# Mutating a nanobody against a DUF4258 domain-containing protein

The target was a DUF4258 domain-containing protein from Methanomicrobia.

Target sequence: MDYDKIKKLTKEKKILITDHAWEAIDKREISTKEVISVILNGEIIEEYKEDKPCPSSLILGFVGSRSIHVLVALCKEHIRIITTYEPDAAKWVDYRFRKKEGK

Starting nanobody, numbered sequentially rather than by an antibody scheme: QVQLVESGGGLVQPGGSLRLSCAASGFSFSRSAMTWVRQAPGKGPEWIATIIGDDDTDYADSTKGRFTISRDNAKNTLYLQMTSLKPEDTALYYCARPKYLRPGNLEYDYRGPGTQVTVSS

Every gain, loss and tie below, like every structure, was estimated by computation rather than measured.

## D109A

This candidate came out ahead of the starting design in the prediction. The binder's Asp109, in CDR3, only grazed target Trp22, as did alanine. Elsewhere, binder Ser28 gained a backbone hydrogen bond to target Asp26 and binder Pro98 gained one to Trp22, while binder Arg31 lost contact with target Ile25 and binder Asp58 lost its salt bridge to target Lys13. Removing a carboxylate may have helped the loops settle against this acidic part of the target. D109A was carried forward.

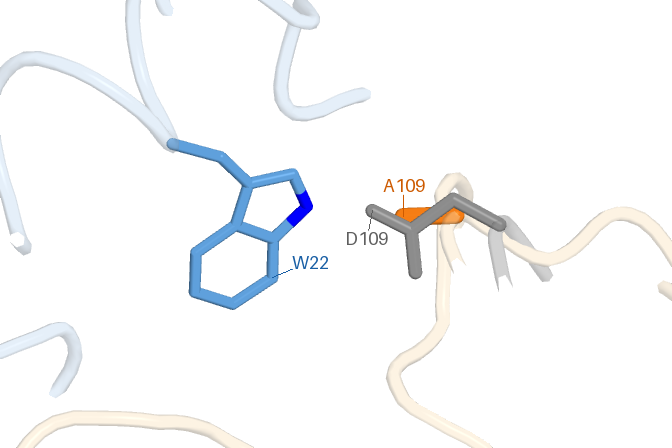
D109A beside target Trp22, with the old side chain in gray, the new one in orange and the target in blue. Here and below, any dashes link polar atoms that lie close in one sampled model; a bond that most other predictions lack is treated as absent in the text.

## I52L+D58Q

The prediction put this CDR2 pair far behind the running best. Binder Ile52 had rested against target Lys13, Lys33 and Ile36, whereas leucine reached only Lys13. Gln58 brushed Lys13, where Asp58 had no lasting contact, and binder Lys99 lost touch with target Leu16. Leucine's different branching may have fitted poorly, but neither mutation was tested alone.

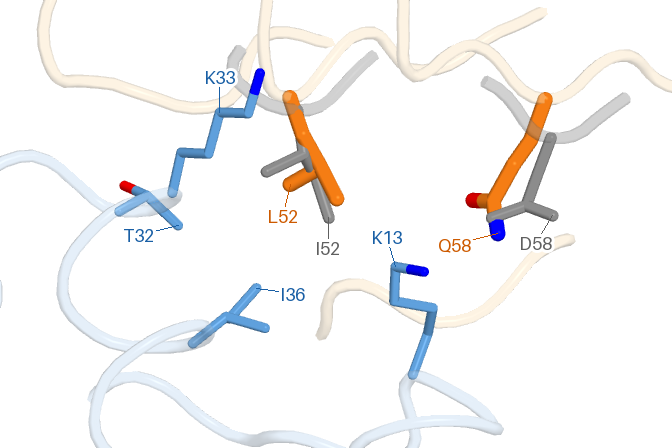
I52L+D58Q with target Lys13, Thr32, Lys33 and Ile36.

## D58Y+R102W

Together these mutations came out ahead. In CDR2, Tyr58 lay against target Lys13, which the aspartate had no longer engaged. In CDR3, Trp102 kept arginine's backbone hydrogen bond to Lys13 and its contact with target Lys14, and added packing against Lys13, Ile15, Leu16 and His78. Binder Tyr100 gave up its own contact with His78.

Aromatic rings can cover both hydrophobic residues and the aliphatic stems of lysines, which plausibly explained the gain, although the credit could not be divided. Both mutations joined D109A in the running best.

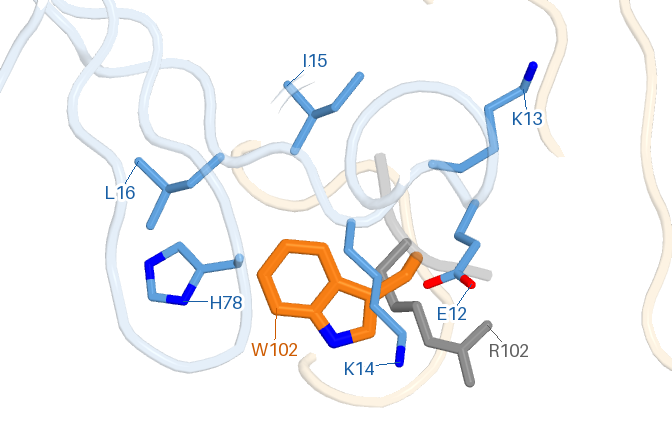
R102W with target Glu12, Lys13, Lys14, Ile15, Leu16 and His78.

## L106V

L106V finished about level with the running best. Neither leucine nor valine at this CDR3 position made a persistent target contact. Binder Arg31 picked up a hydrogen bond to the backbone of target Glu29 without evident benefit, and Leu106 stayed.

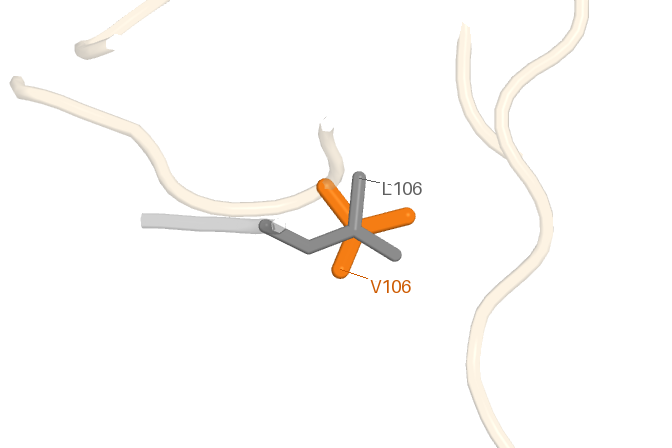
L106V, with no target residue near enough to draw.

## F27N

This candidate fell far behind in the prediction. Phe27, in CDR1, had only skimmed target Asp26, yet with asparagine the nanobody could not be placed reliably on the target. So slight a contact did not explain the loss; the phenyl ring may instead have supported the loop from within.

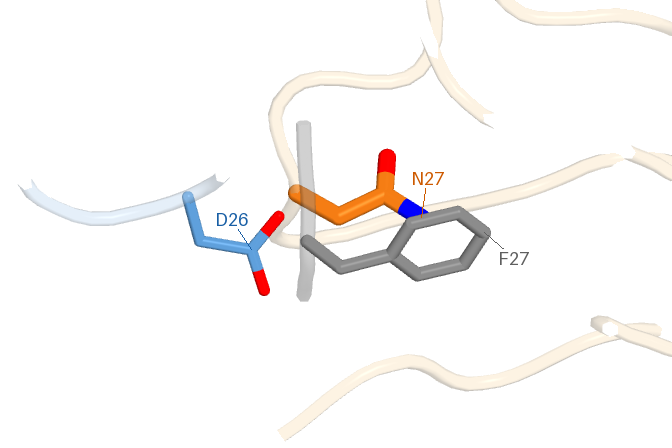
F27N laid onto the earlier design's pose, near target Asp26.

## L101Q+A109L

These CDR3 mutations came out far behind, leaving no dependable model of the complex. Binder Leu101 had paired its backbone with target Ile15 and set its side chain against Ile15 and Ile17, while Ala109 had lightly touched target Asp19 and Trp22. A polar amide probably suited the isoleucines poorly, though added bulk at 109 could also have been responsible.

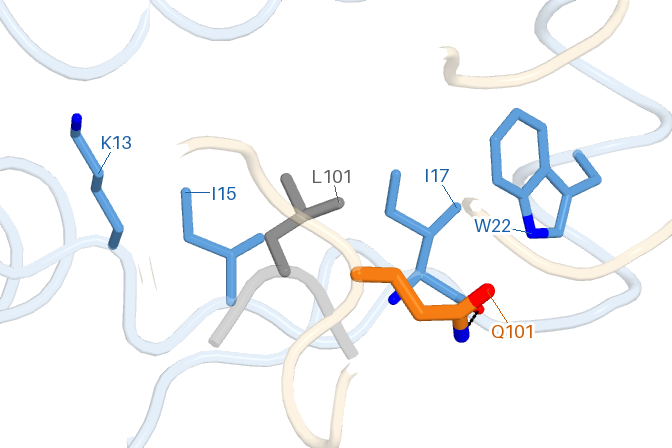
L101Q with target Lys13, Ile15, Ile17 and Trp22.

## I52N

With I52N, the design dropped far behind the running best. The CDR2 isoleucine had nestled among target Lys13, Thr32, Lys33 and Ile36, and the asparagine variant had no convincing predicted placement. Asparagine is similar in size but polar, which suggested that this patch needed a hydrophobic partner.

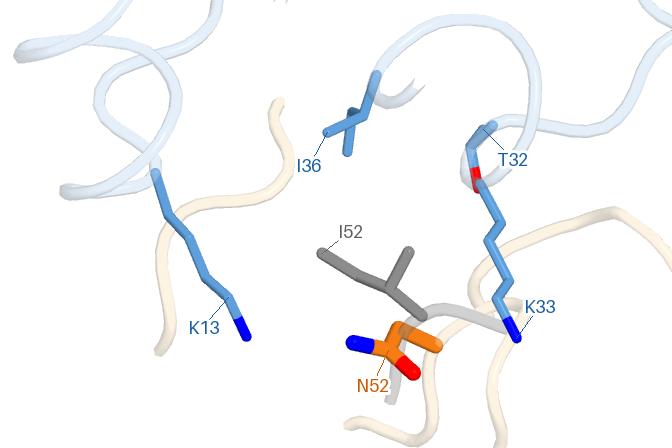
I52N with target Lys13, Thr32, Lys33 and Ile36.

## F27Y

Tyrosine at binder position 27 came out far behind in the prediction. It grazed target Asp26 just as phenylalanine had, but neighbouring binder Ser28 lost its backbone hydrogen bond to Asp26. The extra hydroxyl may have shifted CDR1. Taken with F27N, this pointed to a need for phenylalanine specifically, since keeping an aromatic ring was not enough.

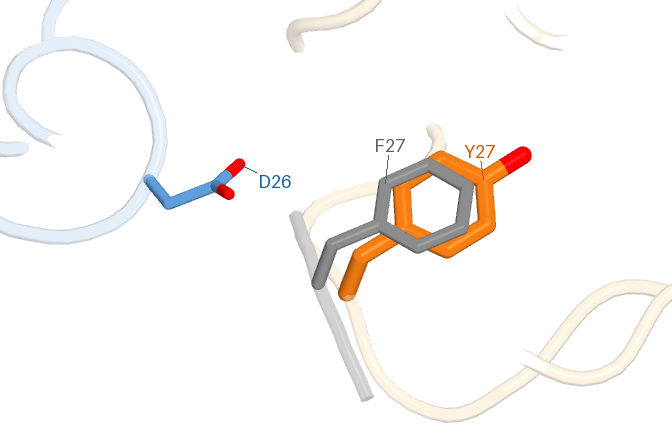
F27Y beside target Asp26.

## Y100W

The prediction was essentially a tie. In CDR3, tryptophan preserved Tyr100's contact with target Leu16 and also reached His78, while binder Lys99 gained a salt bridge to target Asp19. The extra contacts brought no clear advantage, so Tyr100 remained.

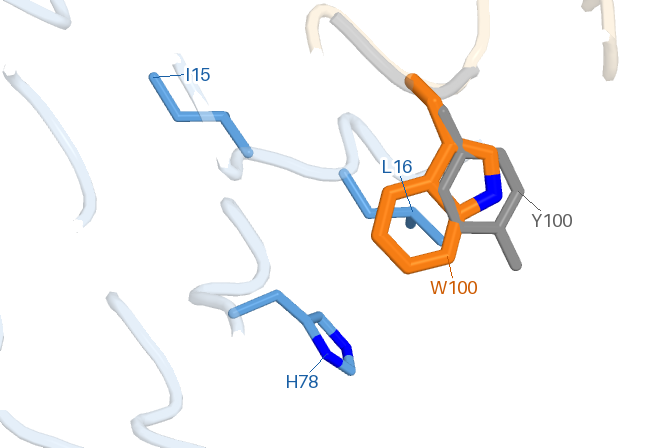
Y100W with target Ile15, Leu16 and His78.

## Y58W+Y100F

This pair landed neither ahead nor behind and was not kept. Binder Trp58 still leaned on target Lys13, and binder Phe100 on target Leu16, although binder Ile52 lost its contact with Lys13. Both positions appeared to accept other aromatic rings, with little dependence on the tyrosine hydroxyls.

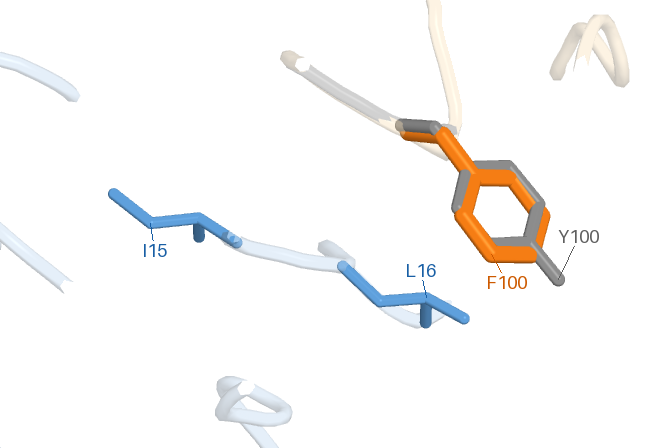
Y100F with target Ile15 and Leu16.

## S32V

S32V ended far behind the running best. Valine in CDR1 touched target Trp22 as serine had, but in CDR3, Arg97 lost its salt bridge to target Asp26 and Pro98 its backbone hydrogen bond to Trp22. A new hydrogen bond from binder Ser28 to Asp26 and renewed contact between binder Arg31 and target Ile25 did not compensate. The branched side chain may have crowded the arrangement around Trp22.

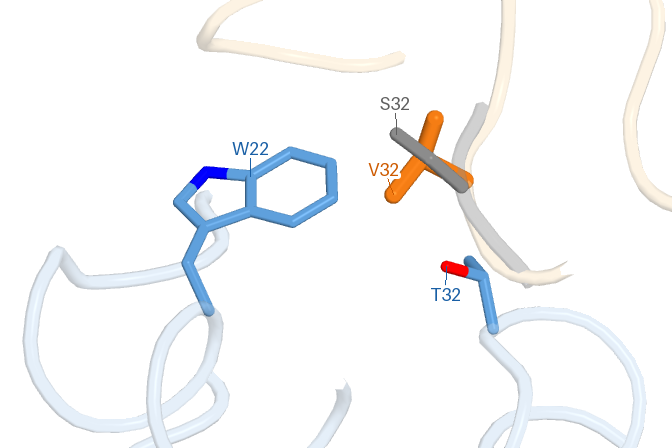
S32V with target Trp22 and Thr32.

## R97E

Reversing this CDR3 charge put the candidate far behind in the prediction. Arg97 had lain against target Trp22 and formed a salt bridge with target Asp26; glutamate lost the bridge and scarcely reached the ring. Binder Ser32 and Pro98 also lost their Trp22 contacts, although binder Arg31 gained hydrogen bonds to the backbones of target Ile25 and Asp26. Repulsion from Asp26 and poorer coverage of Trp22 were the likely causes.

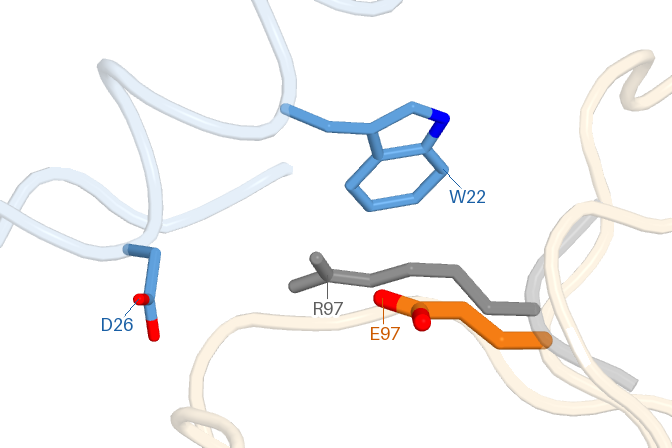
R97E with target Trp22 and Asp26.

## R31H

Histidine came out roughly even with arginine at this CDR1 position. It kept the same contacts with target Glu29, Ile30 and Ser31 and the same backbone hydrogen bonds to Thr32. Arginine's charge therefore seemed dispensable, but the running best was unchanged.

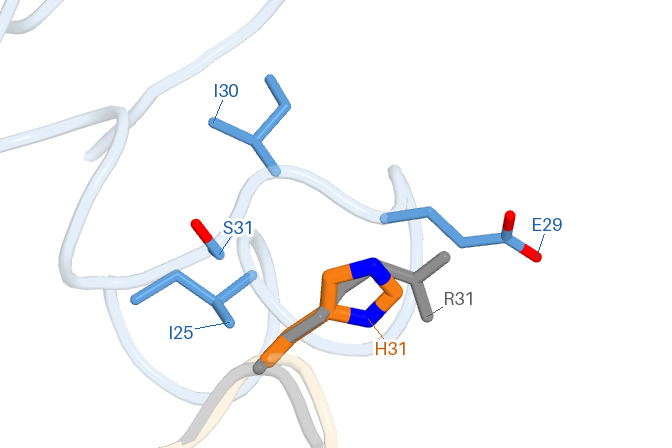
R31H with target Ile25, Glu29, Ile30 and Ser31.

## L101W+A109L

The prediction left this candidate far behind, with no trustworthy placement on the target. Tryptophan may have been too large for binder Leu101's seat against target Ile15 and Ile17. However, both candidates that changed Leu101 also carried A109L, so crowding near target Asp19 and Trp22, which Ala109 had just brushed, could have explained either result.

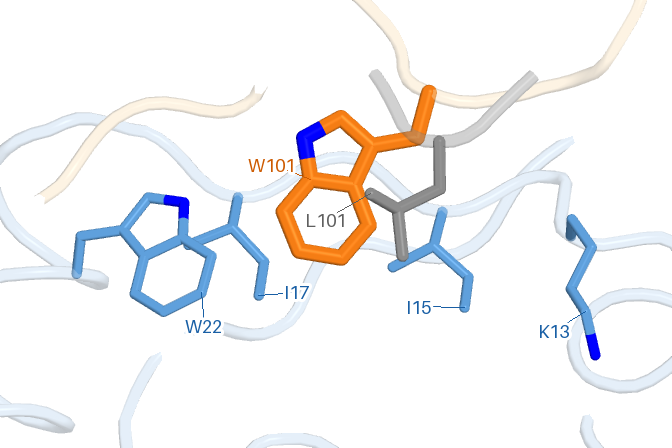
L101W with target Lys13, Ile15, Ile17 and Trp22.

## P98Y

P98Y came out far behind the running best. Binder Pro98 had made a backbone hydrogen bond to target Trp22, and the tyrosine variant gave no reliable complex. Proline restricts the backbone, so a bulky, more flexible replacement may have disturbed the stretch of CDR3 that met the target.

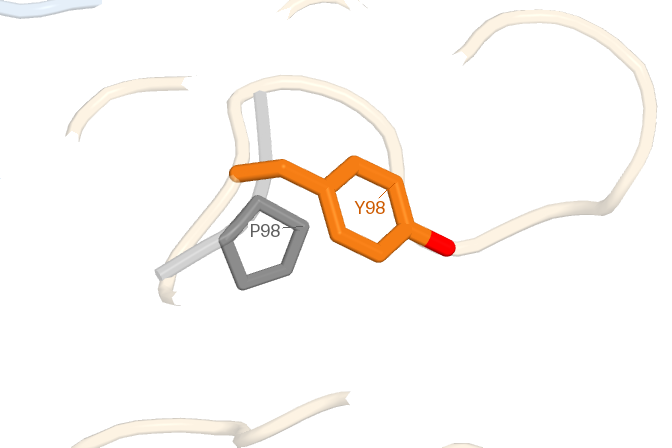
P98Y, with no target residue close enough to show.

## N105G

This mutation moved the design ahead in the prediction and was kept. Neither asparagine nor glycine at this CDR3 position held a stable target contact. Binder Lys99 regained the salt bridge to target Asp19 seen in the starting design, but that had also happened with Y100W for no gain, so the contacts did not fully explain the result. Glycine may have eased a turn in the loop.

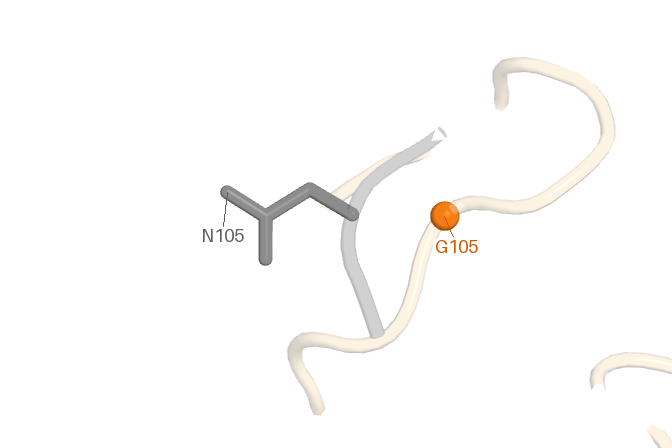
N105G, with no target residue within drawing range.

## D58Y+R102W+N105G+D109A and what the target wanted

The best design overall carried these four mutations. It came out far ahead of the starting nanobody, with a confidently predicted interface.

Final sequence: QVQLVESGGGLVQPGGSLRLSCAASGFSFSRSAMTWVRQAPGKGPEWIATIIGDDDTYYADSTKGRFTISRDNAKNTLYLQMTSLKPEDTALYYCARPKYLWPGGLEYAYRGPGTQVTVSS

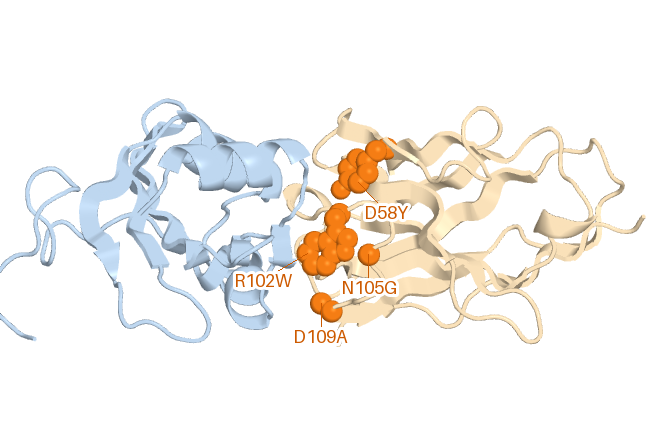
The whole final complex, with the target in pale blue, the binder in pale orange and the side chains that differ from the start as orange spheres.

The predictions favored a CDR3 that ran alongside the target's strand and adjoining loop, with the backbones of binder Lys99, Leu101 and Trp102 hydrogen-bonded to target Ile17, Ile15 and Lys13, respectively. The favored side chains were lysine at 99 facing target Asp19, an aromatic at 100 over target Leu16, leucine at 101 and tryptophan at 102. In CDR2, they favored isoleucine at 52 against target Lys13 and Ile36, with Asp56 and an aromatic at 58 also engaging Lys13. The rings at 58 and 102 were shown to help only as a pair.

Around target Trp22 and Asp26, the preferred binder had a small serine at 32, a positive arginine at 97, proline at 98 and alanine rather than aspartate at 109. The backbones of binder residues 28 and 31 held target Asp26 and Thr32, while Phe27 and Gly105 probably mattered through loop shape. Binder positions 31, 58, 100 and 106 tolerated the related residues tried.

The predictions argued against a negative charge at 97, a polar residue at 52, extra bulk at 32, and replacing Phe27 or Pro98. They also disfavored I52L+D58Q and changing Leu101 alongside A109L, although the blame within those pairs remained unresolved.